Nanobody design against a plastocyanin/azurin-family copper protein

Our target is a copper-binding protein of the plastocyanin/azurin family, from Pseudomonadota; the sequence may be one domain of it. Nothing here is measured: both the structures and the verdicts on binding come from computed models of the complex.

Target sequence: MLNKSITIFIAFLLSLSASANEMANVSIKKFEFIPKEITVKKGTKIRWTNNEKRQYHNVWFEEQGVPEPDYFFPEEYFEMEFNEVGTFPYRCGPHPKMTGVVIVTD

The binder is a nanobody, numbered sequentially along the chain shown.

Starting design: DVQLQASGGGSVQAGGSLRLSCVASQNVSSFEFMGWYRQVPGSQRERVALIYGTRLIYAGSVEGRFTISRDNAKNSIYLQMNNLKPEDSAVYYCRANLGDSYWGQGTQVTVSS

Here is the predicted structure of the unmutated complex.
């Protein structure tokens, strides 16, 4: 299947495989991130899956100062590993009202 | 259901050109989007170019070299591939989306140095 892992090669992939296989999921449907707010432990990888019928989206941590990432289309996904405790709001670039939050705890 | 037939692959030297065609069994303007993906063995299929409504969207690695187009009269989309490089070698697939996704059979592109 088409799985374009947009690996942002900013080398944030730490090779701690013992805990690195924990994965949380956020679904994208009807211009919403589901769940809108997700809490994960440090080291968790989150996968955003585009479950729209037609619409492309992205996941942009704009407040982190990063450039807007590429889009992913229906049936595609975006992944990111969270290795720092904190609260990380994000949004879809093309759709500013489409917002979410990742909360990372110890 | 929706049938897609991709063709136009072949072997070419680096710097050469190829044009891929994808014929749909229904009007190509009826899809929310259509486009081209490619896959090398052992890798995930990657998006190359899409027509989304009137917008043309390209992967960065092919922008400026590849052109996607649509011919409604022939129920077809095309991928004009210029200045081909060995890293463009892959099986190319067309995709059409109308709520569900439909995929054509692949067509092999091989670029030799």

How does it sit? In the model, binder Arg95 reaches target Glu75 and Glu76, and binder Glu32 pairs with target Arg54. Between these charged contacts, binder Phe33, Arg47 and Leu50 lie against target Phe73, while binder Tyr52 and Arg55 meet the loop around target Tyr56. Each design below changes the incumbent, meaning the best design so far.

1. We begin in CDR3 with glycine 99 to isoleucine. This variant is predicted to be a far weaker binder than the starting design, which remains the incumbent. Gly99 sits only lightly against target Lys53. With isoleucine the model finds no reliable placement, so there are no new contacts to read. The likely problem is bulk, since glycine has no side chain and isoleucine adds a branched one.

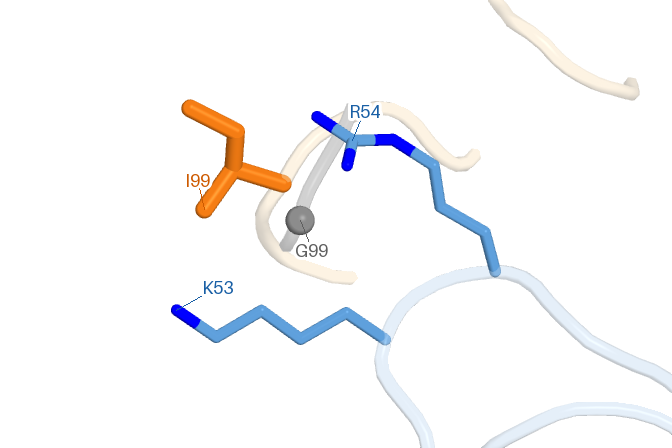
Close-up of glycine 99 to isoleucine near target Lys53 and Arg54, with the old side chain gray, the new one orange and target residues blue. In every panel, a dashed line is a polar contact in that particular model; only those that persist from model to model count as bonds in the text.

2. Next come four mutations together: valine 28 to isoleucine, glutamate 32 to aspartate, tyrosine 52 to leucine and glycine 99 to phenylalanine. Against the target, this form is predicted to perform about on a par with the incumbent, which stays. Asp32 keeps the salt bridge to target Arg54, as its charge would suggest. Leu52 loses Tyr52's hydrogen bonds to Arg54 and Gln55 but rests on Tyr56 and Phe73, and Phe99 now covers Arg54. Residue 28 has no steady contact either way. Losses and gains may offset each other, but the group can't be separated.

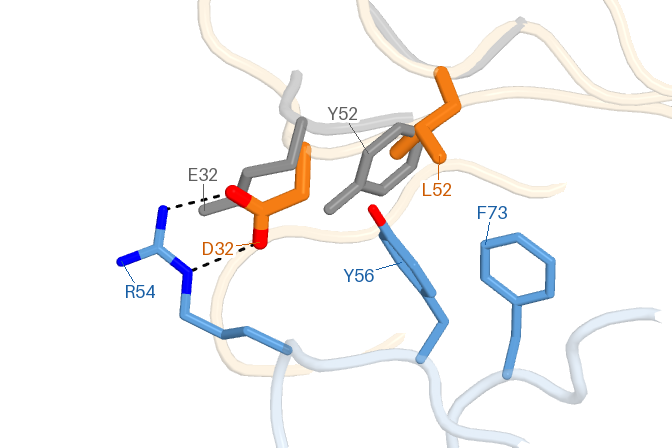
Close-up of tyrosine 52 to leucine and glutamate 32 to aspartate, the old binder laid onto the new pose, with target Arg54, Tyr56 and Phe73.

3. Now a single mutation in CDR2, arginine 55 to tyrosine. Following it, the modelled complex shows impaired binding, and the incumbent holds. Arg55 hydrogen-bonds to target Tyr56. The tyrosine version has no trustworthy pose, so its contacts are unknown. One inference is that this spot suits a long, flexible, positively charged chain better than an aromatic ring.

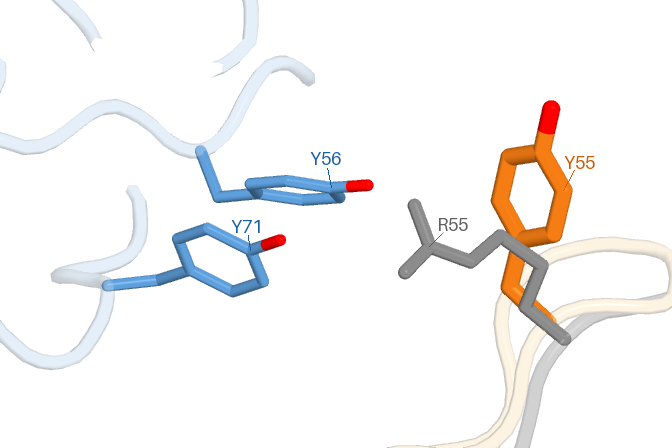
Close-up of arginine 55 to tyrosine, the variant laid onto the earlier design's pose, with target Tyr56 and Tyr71.

4. One position along, we have leucine 56 to proline. The model output is improved predicted binding, so proline 56 is carried forward in a new incumbent. The contacts don't explain why. Neither Leu56 nor Pro56 has a steady contact with the target, and the model even loses the salt bridge between binder Arg47 and target Glu76. Proline can stiffen a loop, but nothing here shows that it does so.

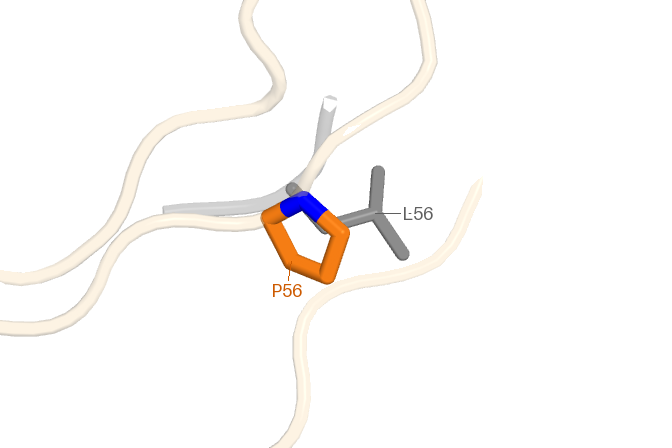
Close-up of leucine 56 to proline, with no target residue close enough to be drawn.

5. Back to CDR1, with glutamate 32 to serine. This one is a drop: it is predicted to bind the target far worse, and the incumbent stays. Glu32 lies against target Arg54 and forms a salt bridge with it. Serine has no charge to offer in return, which probably matters, although the model gives no dependable pose in which to check.

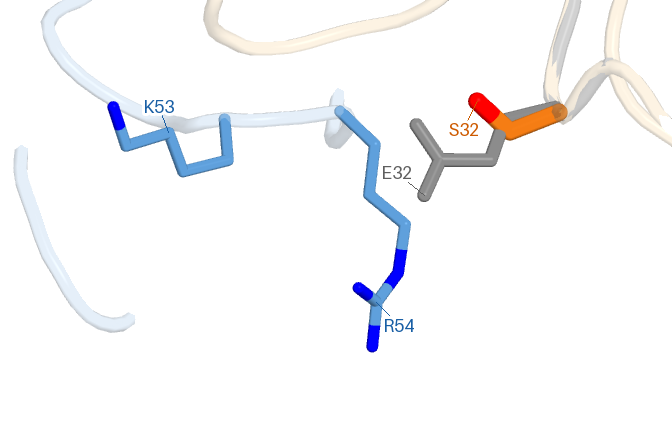
Close-up of glutamate 32 to serine, the variant laid onto the earlier design's pose, with target Lys53 and Arg54.

6. We return to position 55, this time with arginine 55 to lysine. The variant is predicted to be about the same as the incumbent in binding, so it isn't carried forward. Arg55's hydrogen bond to target Tyr56 is gone, and Lys55 only grazes that residue. Lysine does keep the positive charge and much of the length, which may be why it is tolerated where tyrosine was not.

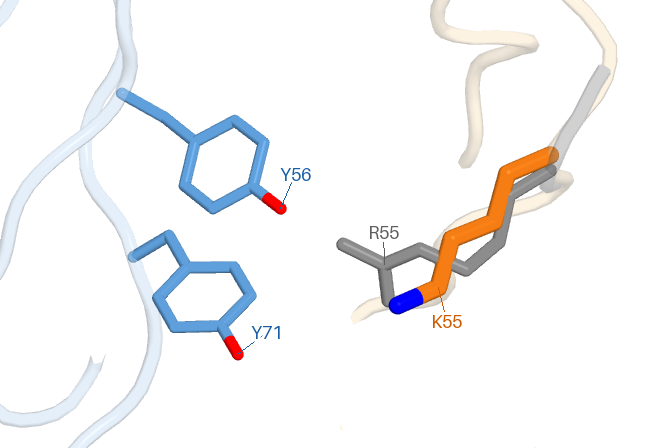
Close-up of arginine 55 to lysine, with target Tyr56 and Tyr71.

7. Here the mutation is tyrosine 52 to isoleucine. Against the target, this form is predicted to perform far worse than the incumbent, which remains in place. Tyr52 does several jobs: it hydrogen-bonds to the backbone of target Arg54 and to Gln55, and it lies against Arg54, Tyr56 and Phe73. Isoleucine cannot make side-chain hydrogen bonds, a likely part of the cost. The model doesn't place the variant reliably, so we can't see what replaces them.

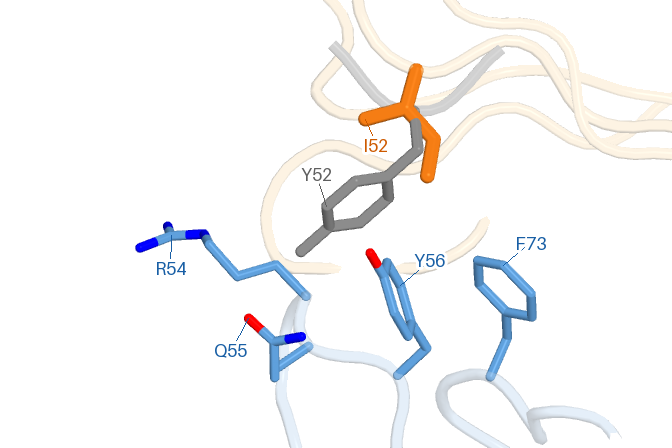
Close-up of tyrosine 52 to isoleucine, with target Arg54, Gln55, Tyr56 and Phe73.

8. In CDR3 we look at leucine 98 to aspartate. Following this mutation, the complex shows improved predicted binding, and aspartate 98 joins proline 56 in the new incumbent. Leu98 has no steady contact with the target. At Asp98 the binder's backbone, not the side chain, hydrogen-bonds to target Arg54, while binder Asn97 gives up its hydrogen bond to the backbone of Lys53. A polar residue may simply suit this spot better than a greasy one that buries against nothing.

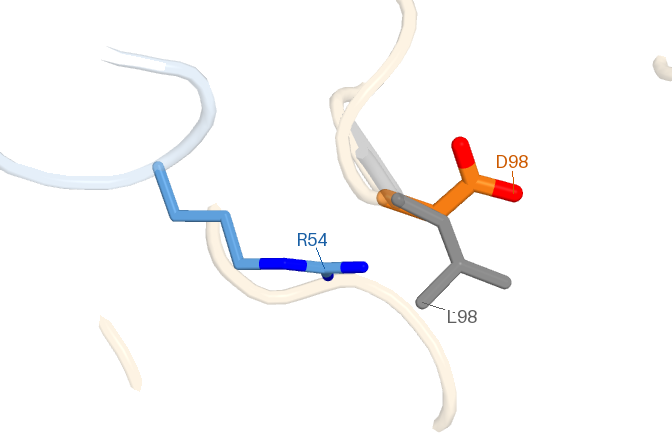
Close-up of leucine 98 to aspartate, with target Arg54.

9. Four mutations again: serine 29 to leucine, phenylalanine 31 to methionine, tyrosine 52 to leucine and aspartate 98 to phenylalanine. The model output is far worse predicted binding, and the incumbent stays. Leu52 loses the hydrogen bonds to target Arg54 and Gln55, though it still covers Tyr56 and adds Phe73. Phe98 loses the backbone hydrogen bond to Arg54, and binder Arg55 and Ile57 lose their contacts with Tyr56. Arg47 regains its salt bridge with Glu76, and Asn97 its bond to Lys53, evidently without making up the difference. Positions 29 and 31 touch nothing steadily. Which mutation does the harm is not resolved.

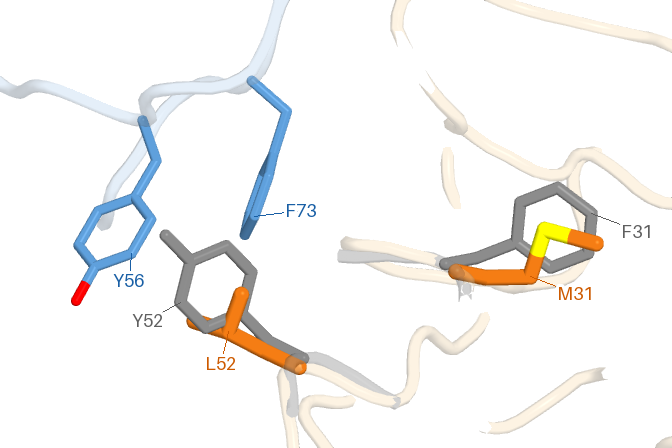
Close-up of tyrosine 52 to leucine and phenylalanine 31 to methionine, the old binder laid onto the new pose, with target Tyr56 and Phe73.

10. This design rewrites much of CDR3: arginine 95 to tyrosine, asparagine 97 to serine, glycine 99 to aspartate and serine 101 to glycine. It's a drop, predicted to bind far worse than the incumbent, which we keep. Arg95 forms salt bridges with target Glu75 and Glu76 and hydrogen-bonds to the backbone of Pro74. The other three make only light contact with Lys53, Arg54 or Glu75. Tyrosine lacks arginine's positive charge, so losing it opposite two glutamates is a reasonable suspect. Still, the mutations came together, and the variant has no reliable pose.

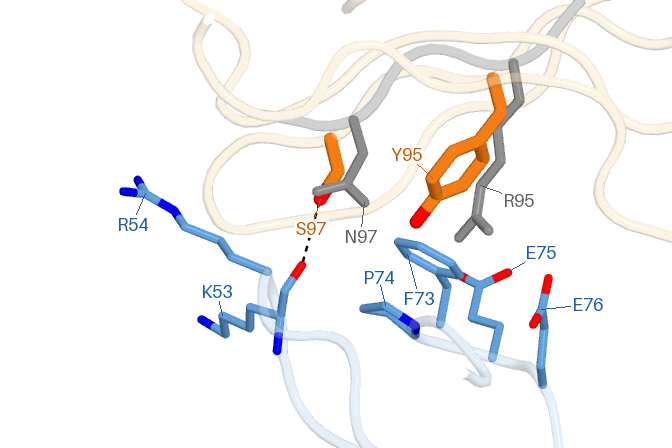
Close-up of arginine 95 to tyrosine and asparagine 97 to serine, with target Lys53, Arg54, Phe73, Pro74, Glu75 and Glu76.

11. Glutamate 32 to serine comes round again, now on an incumbent that carries aspartate 98. This time the variant is predicted to be about the same as the incumbent, which stays. In this incumbent Glu32 lies against target Arg54, but the model no longer shows a salt bridge. Ser32 keeps that contact and adds a hydrogen bond to Arg54, while binder Tyr52 loses its bond to the Arg54 backbone. With no salt bridge to give up, serine may cost less here than it did before.

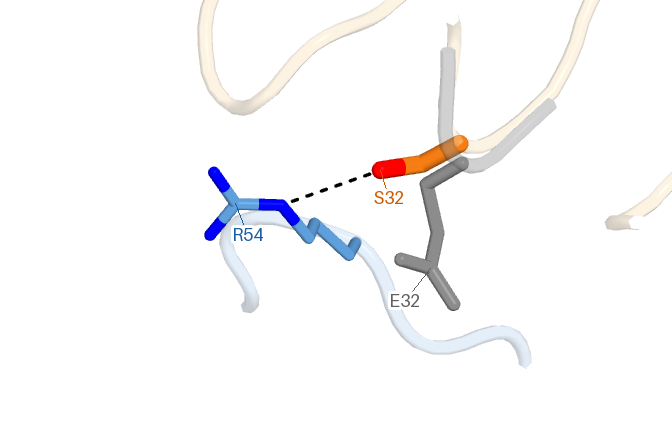
Close-up of glutamate 32 to serine in the later incumbent, with target Arg54.

12. We move to leucine 50 to phenylalanine, in CDR2. Against the target, this form is predicted to perform worse than the incumbent, which holds. Both Leu50 and Phe50 rest on target Phe73, so the contact itself doesn't account for the result. The larger ring may be more than the space allows.

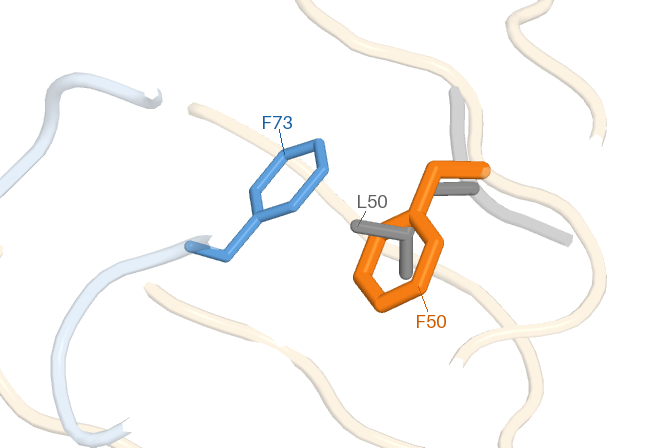
Close-up of leucine 50 to phenylalanine, with target Phe73.

13. The next four are leucine 50 to asparagine, asparagine 97 to histidine, aspartate 98 to glutamate and serine 101 to alanine. Following them, the complex shows roughly unchanged predicted binding, and the incumbent stays. Asn50 still touches target Phe73. His97 gains a hydrogen bond to the Lys53 backbone and lies against Pro74 and Glu75. Glu98 loses the backbone bond to Arg54, and binder Asp100 now sits close to Glu75, where like charges should repel. Gains and losses may balance, but no single mutation can be credited or blamed.

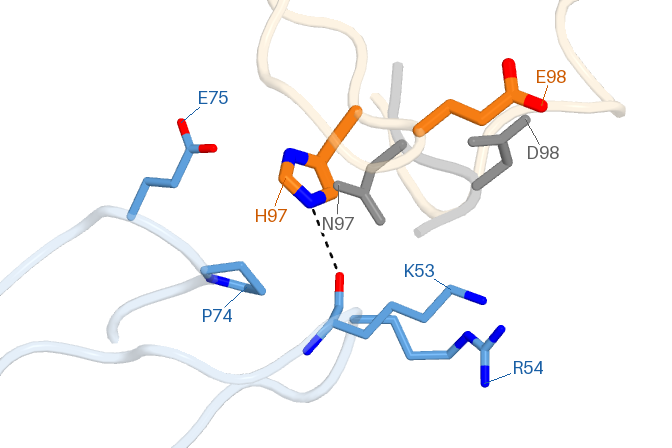
Close-up of asparagine 97 to histidine and aspartate 98 to glutamate, with target Lys53, Arg54, Pro74 and Glu75.

14. Position 50 once more, with leucine 50 to alanine. The model output is improved predicted binding, and alanine 50 goes forward in the new incumbent. Ala50 still rests on target Phe73, and binder Arg47 recovers its salt bridge with Glu76. Set beside the phenylalanine result, this suggests that a small side chain fits better here.

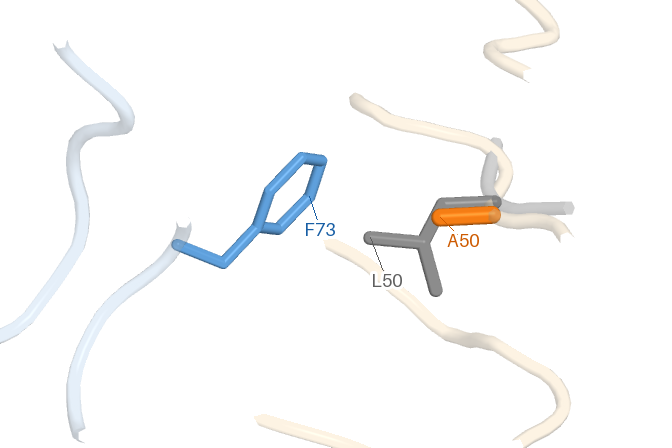
Close-up of leucine 50 to alanine, with target Phe73.

15. Now isoleucine 57 to tryptophan. This is a drop, predicted to bind the target far worse, so the incumbent is unchanged. Ile57 nestles against target Tyr56, Tyr71 and Phe73. Trp57 keeps Tyr71 and picks up Asp70, but loses Tyr56 and Phe73. The bulkier side chain probably doesn't fit in the same place.

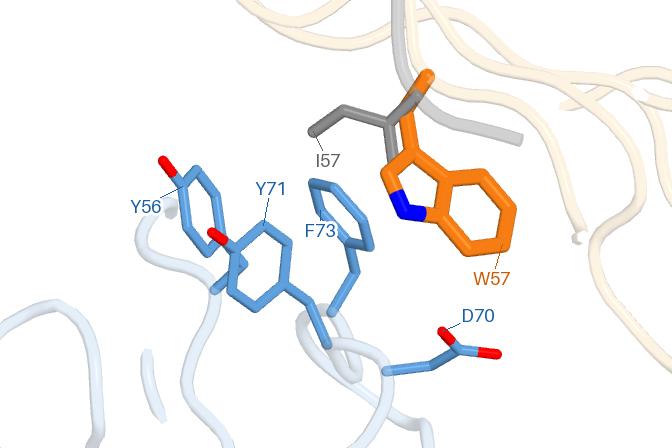
Close-up of isoleucine 57 to tryptophan, with target Tyr56, Asp70, Tyr71 and Phe73.

16. Four mutations are combined here: phenylalanine 31 to methionine, methionine 34 to isoleucine, tyrosine 52 to histidine and arginine 55 to lysine. The variant is predicted to be a stronger binder than the incumbent, and all four are carried forward. His52 keeps the hydrogen bond to the Arg54 backbone and lies against target Tyr56 and Phe73, though it loses the bond to Gln55. Lys55 gives up hydrogen bonds to Tyr56 and Tyr71 for light contact. Residues 31 and 34 have no steady contact before or after. Histidine, polar and aromatic like tyrosine, may preserve what matters at 52, but the gain belongs to the group.

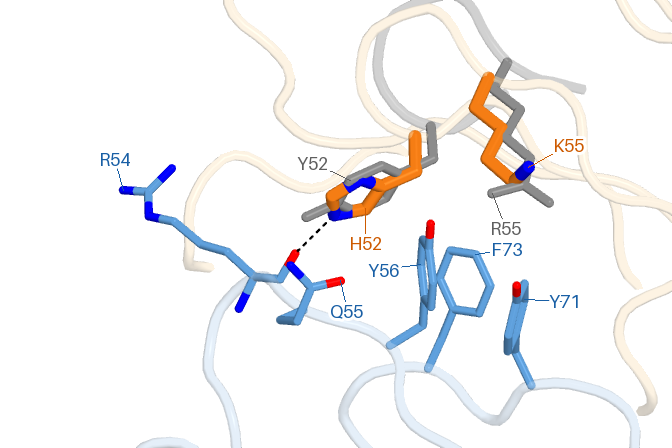
Close-up of tyrosine 52 to histidine and arginine 55 to lysine, with target Arg54, Gln55, Tyr56, Tyr71 and Phe73.

17. Then serine 101 to arginine, in CDR3. Against the target, this form is predicted to perform far worse than the incumbent, which stays. Ser101 sits lightly near target Glu75. Charge alone would favor arginine there, so its size is the likelier problem, but the model offers no reliable pose to confirm it.

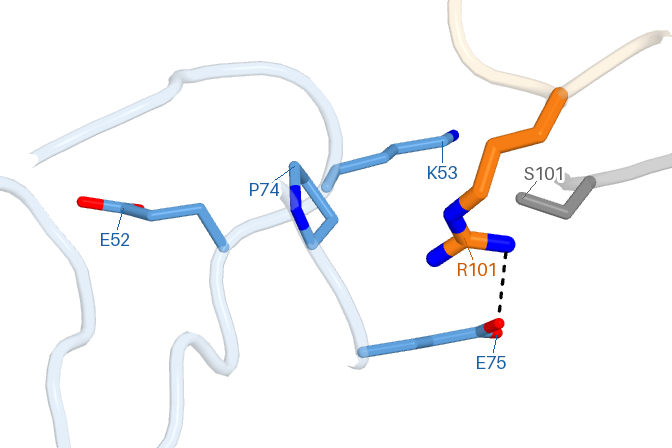
Close-up of serine 101 to arginine, with target Glu52, Lys53, Pro74 and Glu75.

The overall best is therefore the design carrying methionine 31, isoleucine 34, alanine 50, histidine 52, lysine 55, proline 56 and aspartate 98. It is predicted to bind far better than the starting design, with a confidently modelled interface.

Final design: DVQLQASGGGSVQAGGSLRLSCVASQNVSSMEFIGWYRQVPGSQRERVAAIHGTKPIYAGSVEGRFTISRDNAKNSIYLQMNNLKPEDSAVYYCRANDGDSYWGQGTQVTVSS

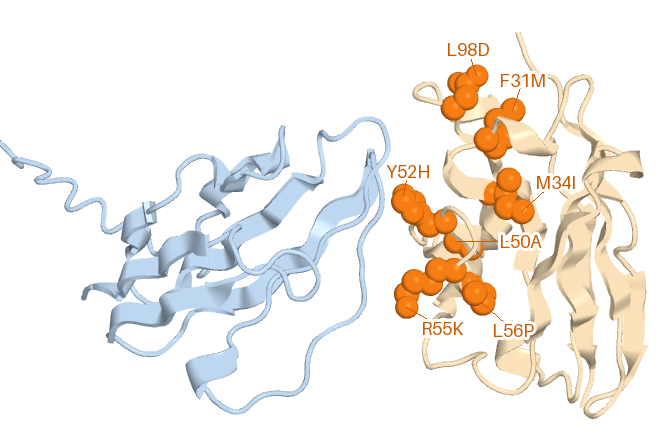
The whole final complex, target pale blue and binder pale orange, with side chains that differ from the start shown as orange spheres.

So what does this target want from a binder? At one end, the predictions favor positive charge facing target Glu75 and Glu76. Binder Arg95 and Arg47 supply it, with Tyr37 beside them. Arg95 was replaced only within a group that failed, and Arg47 and Tyr37 were never varied, so their importance is read mainly from contacts.

In the middle, target Phe73 wants snug, modest side chains: Phe33, which was never tested, alanine at 50 and isoleucine at 57. The predictions count against phenylalanine at 50 and tryptophan at 57.

Around target Arg54 and Tyr56, position 52 appears to want a side chain that is both aromatic and able to hydrogen-bond. Tyrosine and histidine both serve, while isoleucine alone does badly. Leucine is less clear, holding level in one group and failing in another. Position 55 favors arginine or lysine over tyrosine. Position 32 can hold an acid facing Arg54, and serine's cost depends on the rest of the design.

In CDR3, aspartate is favored over leucine at 98. Large additions at 99 and 101 look risky: isoleucine and arginine fail there alone, although phenylalanine at 99 passes within a group. Proline at 56 helps for reasons the contacts don't show. All of this is what the models favor, and whether any of these designs truly binds remains unknown.